Designing a minibinder against a bacterial DUF4209 domain-containing protein

Target sequence: MDINKYIDEIILHSHFWNWAPDWQVVKEVYEAFPNSYSVLSPFAYSYLEELIRSITSEYGIEILNKDGTPQRRKVGTKLIELAIEENKHKSQELLTLLEELKLYFLTSKITDNGNNRNSVVHGYMHPKFWSDESFEKLIYDIARLSKFAGF

Starting design: GSLLGNSEDARRLLRKLRRKMRKLKRRFIRAVRRSRGNLFAIQRAGFLIRAELKRFMRENGLMYSDERVRKEVNKFLDELEEIYYDVERRVRRR

The predicted pose of the binder on its target:
């Protein structure tokens, strides 16, 4: 897999006030330090969730509770399920991709190789045990989603 | 993906999109002038414009995956980006 091709696709579908400058930094760090994939994975999962949120009715909206505090935004499984529900009749390709992405949000095992959003962001396993292959797959999936949810 | 329907419906929706983007560009330019060179304020305005455009597209069944829609949206975003970088260059020389 040519990971730089997919990072370039992610950048192409981002603009200056989106995450494009941050993805340019990711590209430079990874090229200089290929073992950086473990420190870059949490950032990549953060962007994956941003893209998923961007195709839902919750994007760019703050809903307040009766007491004036912000309602808690959907994350993880609840977020991807919302995206699937709201997009199930728009594109079969997008729906298939979103169903595949649900795997990232499953309950993690106590041992995994970095292919699970929950274990990565909650620190279940030391990043040394996350694989470069898992990172490359994540980048590929983000690039695929960027064609639908970019900018 | 070809997500827009027949050519008449597609043309009508693309015209509606262009009208919305023209309004959003005018609002962005006004926000830039009010910012008086504060780059953070301009970036915030850009984010709010982007979010509003995404909501408008969603409400009208306009998907970024449609090549016609993407071409129009990318042109619009590139124009806003050019405006931002023009300001950034001036501020950084001071």
């Amino acid at each position: 897999m040519d990971i730089n091709k997919y990072i370039d696709e992610i950048i192409l579908h981002s603009h200056f006030w989106n995450w494009a400058p941050d993805w340019q930094v990711v590209k430079e760090v990874y090229e200089a330090f290929p073992n950086s994939y473990s420190v870059l994975s949490p950032f990549a999962y953060s962007y994956l969730e941003e893209l998923i949120r961007s195709i839902t009715s919750e994007y760019g909206i703050e809903i307040l509770n009766k007491d004036g505090t912000p309602q808690r935004r959907k994350v993880g499984t609840k977020l991807i399920e919302l995206a699937i529900e709201e997009n199930k009749h728009k594109s079969q390709e997008l729906l298939t991709l979103l169903e595949e992405l649900k795997l990232y949000f499953l309950t993690s095992k106590i041992t995994d190789n970095g292919n699970n959003r929950n274990s990565v962001v909650h620190g279940y396993m030391h990043p040394k045990f996350w694989s470069d292959e898992s990172f490359e797959k994540l980048i590929y999936d983000i690039a695929r989603l960027s064609k639908f949810a970019g900018f | 993906g070809s997500l827009l329907g027949n050519s008449e419906d597609a043309r009508r929706l693309l015209r509606k999109l262009r009208r919305k983007m023209r309004k959003l560009k005018r609002r962005f330019i006004r926000a830039v002038r009010r910012s008086r060179g504060n780059l953070f304020a301009i970036q915030r305005a850009g984010f709010l414009i982007r979010a509003e455009l995404k909501r408008f597209m969603r409400e009208n069944g306009l998907m970024y995956s449609d090549e016609r829609v993407r071409k129009e949206v990318n042109k619009f975003l590139d124009e806003l980006e050019e405006i931002y970088y023009d300001v950034e260059r001036r501020v950084r020389r001071r």

All structures and effects on binding described here are computational predictions, not measurements.

1. True or false: K54M with V73A weakens the starting design, our first baseline. Prediction: true, binding is weaker. In binder helix 2, Lys54 hydrogen-bonds to the target's Ser54 and the backbone of Ala149 and Gly150. Methionine packs on nearby aromatic rings but makes none of these bonds. In helix 3, the smaller Ala73 loses valine's contact with target Phe151, and the pose shifts. Either loss could be responsible.

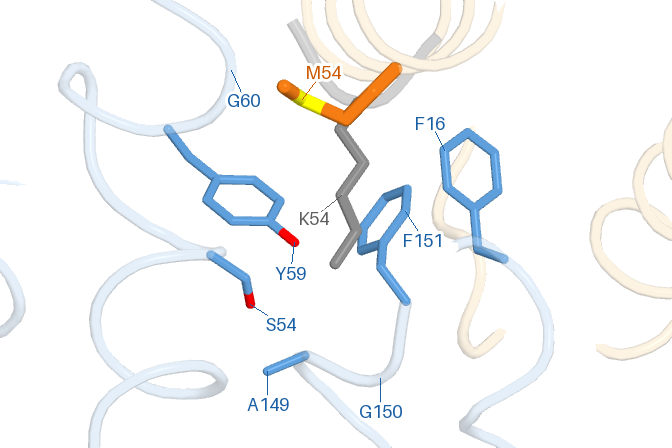
K54M near target Ser54, Tyr59 and Phe151, with the old side chain gray, the new one orange and target residues blue. The close-ups each come from a single predicted structure, whose polar contacts are dashed; only those that persist from model to model count as bonds in the text.

2. Do A51I and L53R, both in helix 2, favour binding or disfavour it? Prediction: they strongly disfavour it. Ile51 keeps alanine's contact with target Tyr59 and adds Gly60. Arg53 trades leucine's packing on target Phe151 for a hydrogen bond to its backbone, while the binder's Met57 and Tyr64 also lose that residue. Stripping nonpolar cover from the ring may be the cost, though neither change is tested alone.

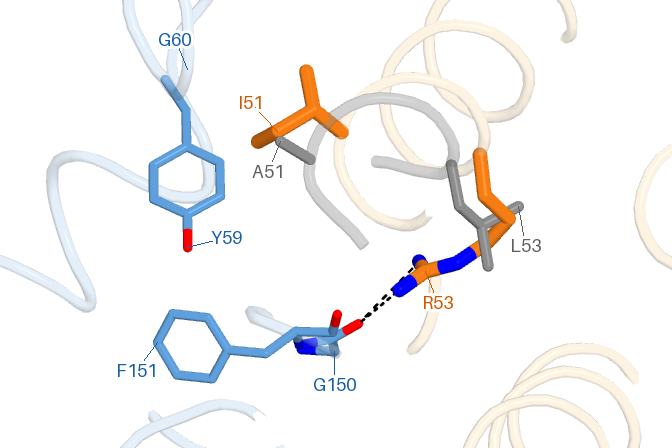
A51I and L53R beside target Tyr59, Gly60 and Phe151.

3. Can V73I with L80N be regarded as beneficial for engaging the target? Prediction: no, the pair is highly detrimental. In the baseline, these helix 3 residues rest on target Phe151 and Trp17, respectively. Isoleucine adds bulk and asparagine brings a polar group to an aromatic contact, but the variant has no reliable pose to show which matters.

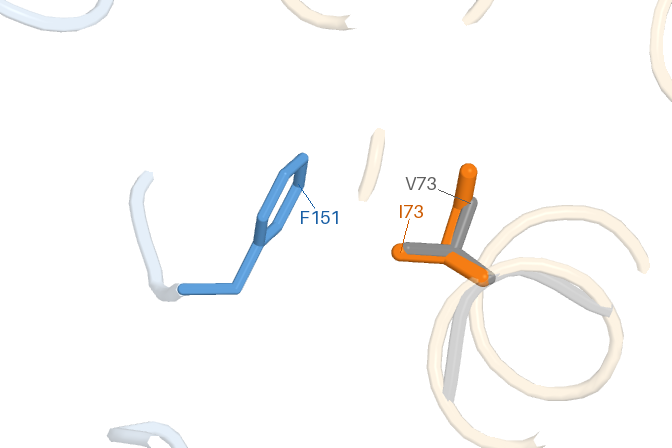
V73I by target Phe151, with the variant laid onto the earlier pose.

4. What's the verdict on R58K with L80E? Prediction: very unfavourable, with much weaker binding. Arg58, in helix 2, forms a salt bridge with target Glu86 and a hydrogen bond to the Ile55 backbone. Lysine keeps the charge with less reach, while glutamate puts a charge where leucine meets target Trp17. Both are plausible liabilities, but the binder cannot be placed with confidence.

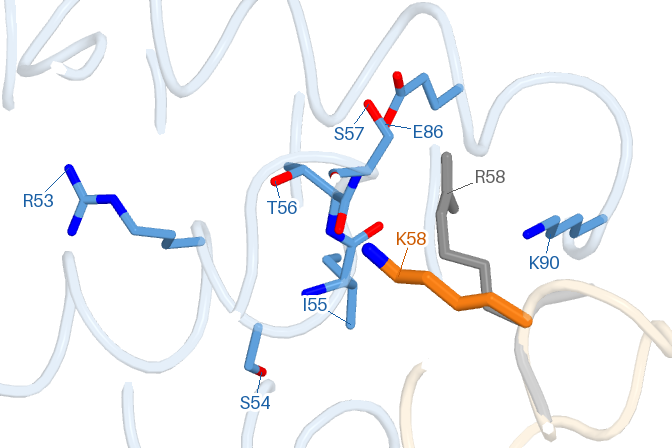
R58K near target Ile55, Glu86 and Lys90, with the variant laid onto the earlier pose.

5. Do R58Q and L80H impair binding? Prediction: yes, binding is impaired. Neither new residue holds a steady contact, so the links to target Glu86 and Trp17 from these positions disappear. The binder shifts, its Phe47 settling on target Trp17 and its Arg50 leaving Phe151 for Phe16. The pair is dropped.

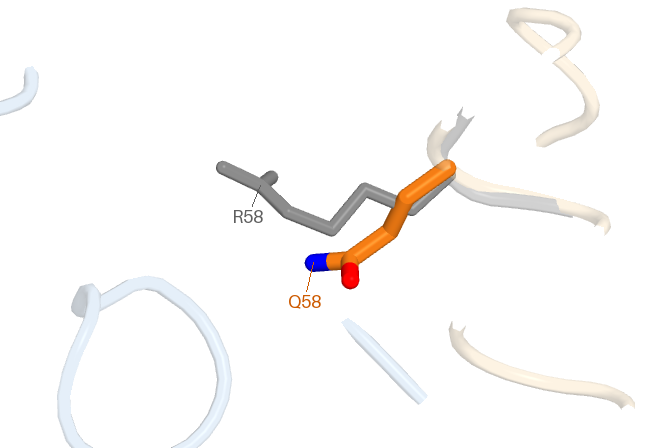
R58Q, with the old binder laid onto the new pose and no target residue close enough to draw.

6. Is Y84Q likely to make the binder stickier? Prediction: no, likely far less sticky. Tyr84, in helix 3, packs against target Phe16, and without it no dependable pose emerges. As a lone change, this suggests that polar, flexible glutamine cannot stand in for a broad aromatic face.

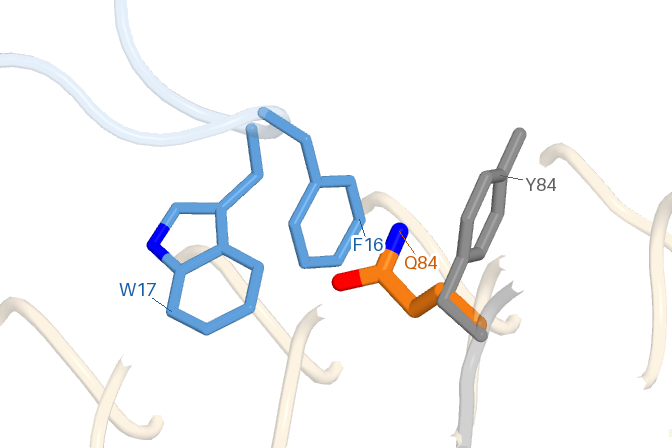
Y84Q near target Phe16 and Trp17, with the variant laid onto the earlier pose.

7. True or false: E81M makes this a weaker binder. Prediction: true, much weaker. Glu81, in helix 3, lies against target Phe16, so a greasier side chain might seem suitable. Yet methionine touches Asn18 instead, and the binder shifts as in variant 5, with its Arg50 and Leu53 coming off target Phe151. Added hydrophobicity may simply suit a different arrangement.

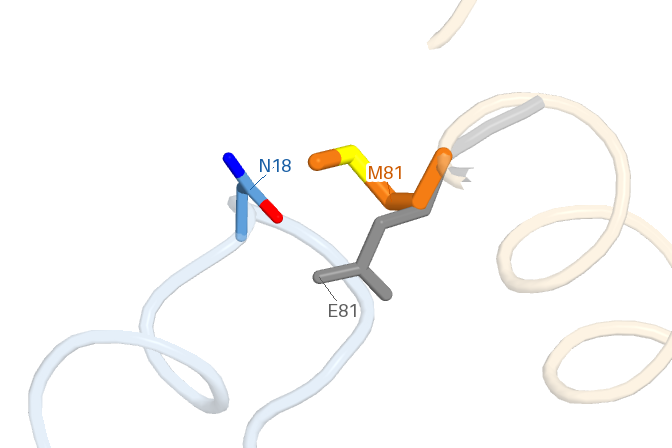
E81M by target Asn18, with the old binder laid onto the new pose.

8. Does F47I favour binding or disfavour it? Prediction: it disfavours it greatly. Phe47, in helix 2, only grazes target Trp17 and Tyr59, yet the isoleucine variant has no trustworthy pose. Such light contacts do not explain so large an effect.

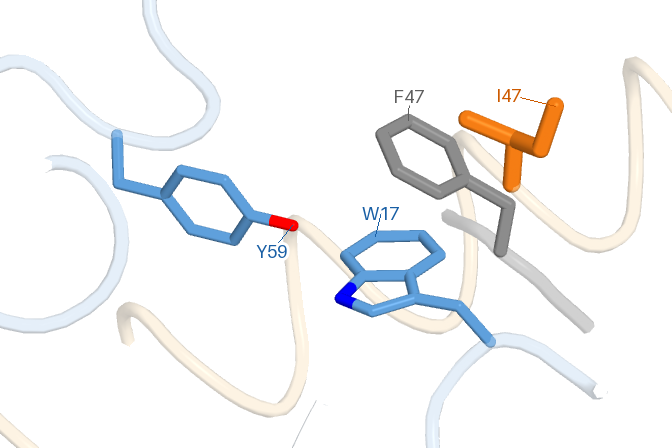
F47I near target Trp17 and Tyr59.

9. Can G46W be regarded as beneficial for engagement? Prediction: no, it is very detrimental. Gly46, in helix 2, just brushes target Trp17. With tryptophan there, the binder's position becomes uncertain. The target's ring may need the room that glycine leaves.

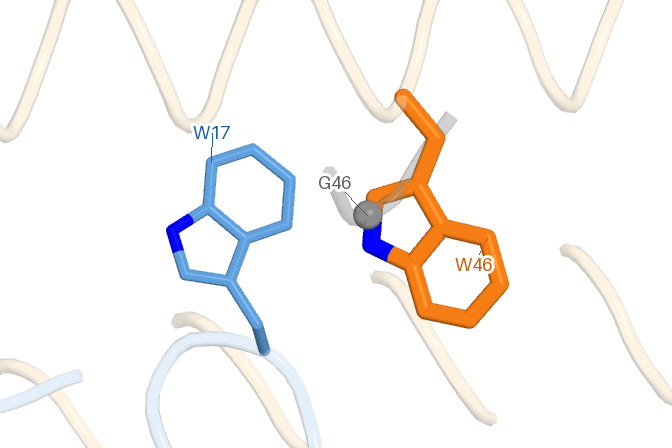
G46W beside target Trp17.

10. What's the verdict on M63P? Prediction: unfavourable, with far weaker binding. Met63, in the loop after helix 2, packs on target Lys90. Proline makes no lasting contact, and the pose shifts as in variant 5. Losing the long side chain could be to blame, as could stiffening the loop that presents the binder's Tyr64 to target Phe148 and Phe151.

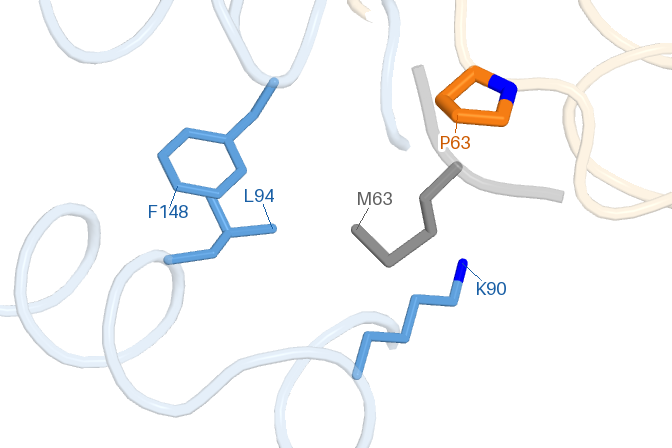
M63P near target Lys90, Leu94 and Phe148.

11. Do F47R and L80V impair binding? Prediction: yes, severely. Both positions lie near target Trp17. Arginine replaces a ring with a charge, and valine is shorter than leucine and less suited to a helix. No convincing pose results, and since position 47 is already sensitive by itself, the role of Val80 stays open.

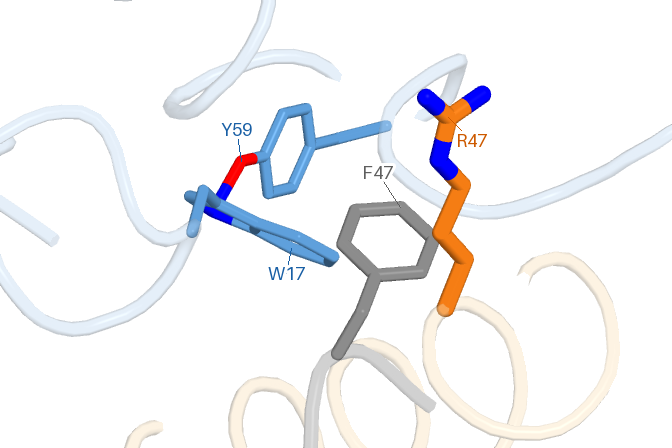
F47R near target Trp17 and Tyr59.

12. Are N74D and E82R, both in helix 3, likely to make the binder stickier? Prediction: yes, likely stickier. Asn74 hardly reaches target His15, whereas Asp74 packs against it and forms a hydrogen bond, a natural pairing of carboxylate and histidine. The binder's Lys54 also gains a bond to the target's Phe151 backbone. Position 82 has no steady target contact before or after, so Asp74 is the more visible explanation, though it is not isolated. Both changes enter the baseline.

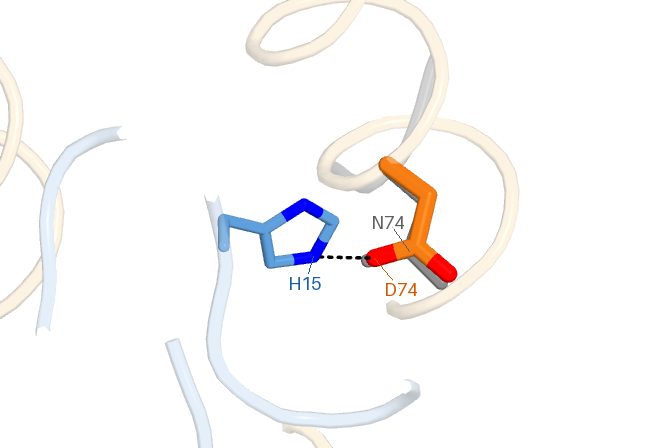
N74D beside target His15.

13. True or false: R58K with L77V weakens binding. Prediction: true, and by a wide margin. In the new baseline, Arg58 packs on target Thr56 and Ser57, and Leu77, in helix 3, on His15 and Phe151. Lysine holds no steady contact, while valine only skims His15 and Phe16, and the pose shifts. Both side chains may be too short for their places.

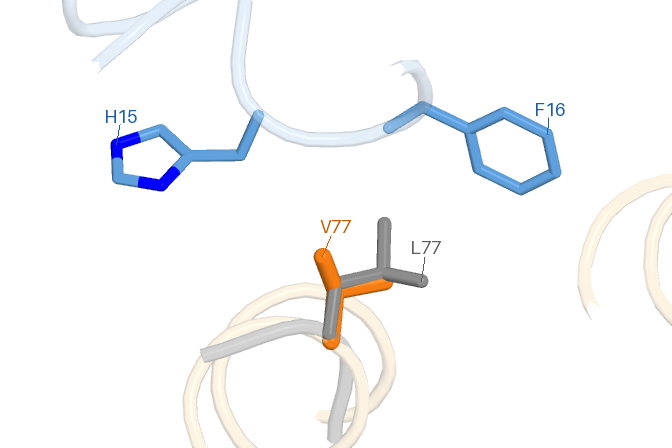
L77V near target His15 and Phe16, with the old binder laid onto the new pose.

14. Does F28Y favour binding or disfavour it? Prediction: it disfavours it. Phe28, in helix 1, packs on target Trp17, which tyrosine scarcely touches. The binder's Asp74 also loses its packing on target His15. The added hydroxyl probably fits poorly in this nonpolar spot.

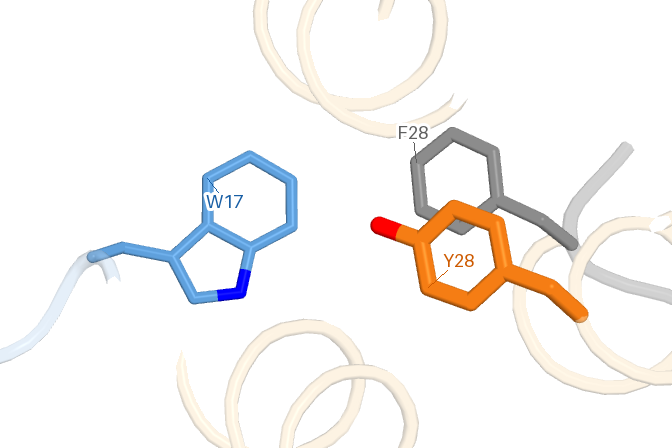
F28Y beside target Trp17.

15. Can R55M be regarded as beneficial for engagement? Prediction: no, it is strongly detrimental. Arg55, in helix 2, lies against target Ile61. Methionine looks a fair partner for isoleucine, yet it keeps no stable contact, and the binder's Arg50 again moves from target Phe151 to Phe16. Arginine's length or polar tip may help hold the pose.

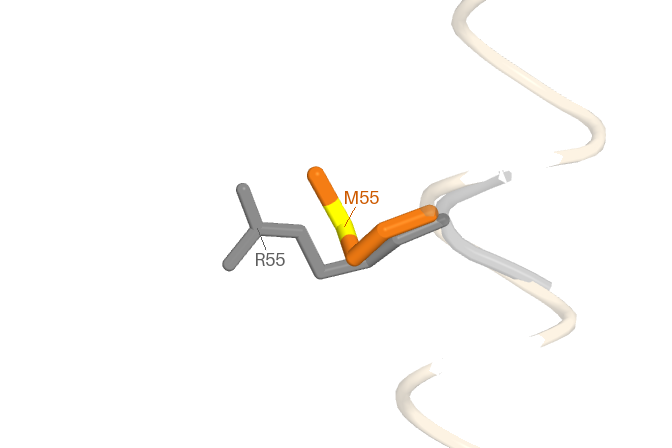
R55M, with the old binder laid onto the new pose and no target residue close enough to draw.

16. What's the verdict on F47V? Prediction: unfavourable, with much weaker binding. Valine grazes target Trp17 just as phenylalanine does, and the bond from binder Lys54 to the target's Phe151 backbone is lost. The contacts explain little. Taken with the isoleucine and arginine variants, this hints that the ring supports the local packing.

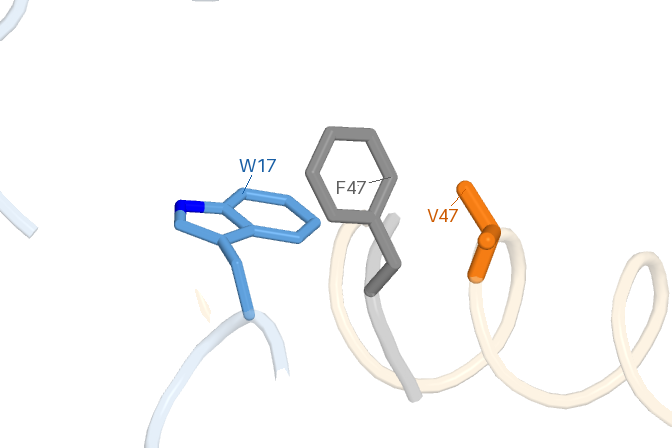
F47V near target Trp17.

17. Does R50E impair binding? Prediction: yes, heavily. Arg50, in helix 2, forms a salt bridge with the target's Glu50, hydrogen-bonds to Tyr59 and the Phe151 backbone, and packs on Trp17 and Asn18, among others. Glutamate keeps only the Tyr59 bond and packing on Phe151. Reversing the charge probably turns attraction to the target's Glu50 into repulsion.

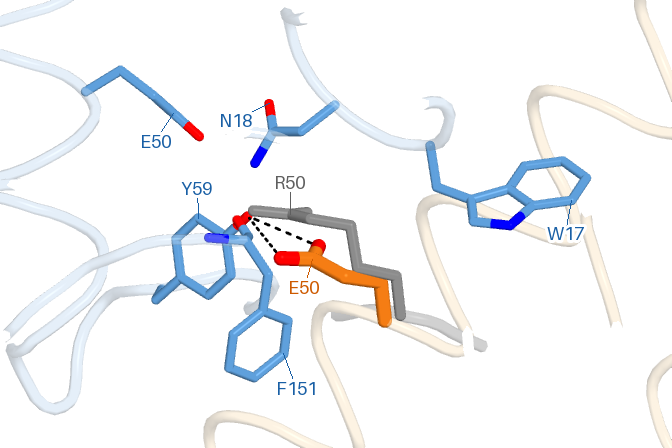
R50E among target Trp17, Asn18, Glu50, Tyr59 and Phe151.

18. Is L77M likely to make the binder stickier? Prediction: yes, likely stickier. Leu77 packs on target His15 and Phe151, and methionine keeps both while also reaching Trp17. The binder's Gln43 backbone and Arg50 gain hydrogen bonds to target Trp17 and Asn18, respectively, though its Lys54 loses the bond to Phe151. A longer, flexible chain seems to fill the space between the rings better, consistent with the result for the valine-containing variant. The change is kept.

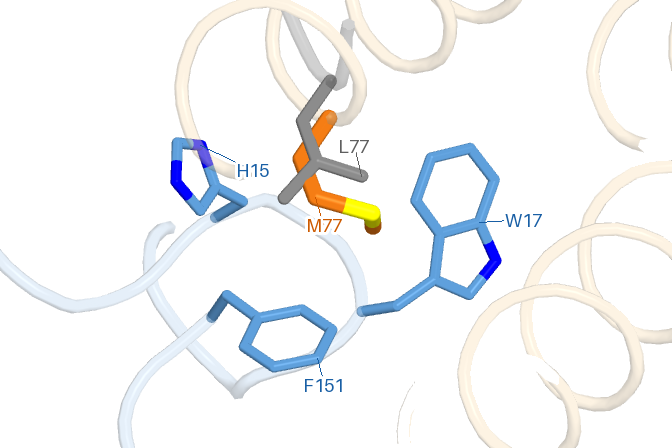
L77M among target His15, Trp17 and Phe151.

The best design carries N74D, L77M and E82R. It has a confidently modelled interface and is predicted to bind far better than the starting design.

Final sequence: GSLLGNSEDARRLLRKLRRKMRKLKRRFIRAVRRSRGNLFAIQRAGFLIRAELKRFMRENGLMYSDERVRKEVDKFMDELERIYYDVERRVRRR

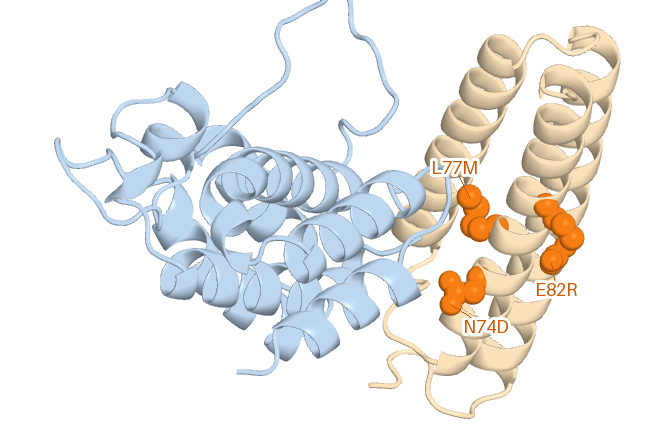
The final complex, with the target pale blue, the binder pale orange and the side chains that differ from the start as orange spheres.

What does this target want from a binder? The predictions favour nonpolar cover for its His15, Phe16 and Trp17 loop and its terminal Phe151. On the binder, that means flexible methionine at 77, aromatic rings at 28, 47 and 84, and room left by Gly46. Leu53, Val73 and Leu80 look worth keeping too, although they are only changed in pairs.

Around this packing, the predictions favour specific polar partners. Binder Arg50 meets the target's Glu50, Lys54 meets its Ser54 and final backbone stretch, and Asp74, introduced together with Arg82, meets His15. Arg55, Met63, Glu81 and probably Arg58 are best retained. The changes to avoid are charge reversal at 50, a large ring at 46, proline at 63, polar groups on the nonpolar contacts, and methionine at 55 or 81, where a greasier side chain comes with a shifted pose and much weaker predicted binding.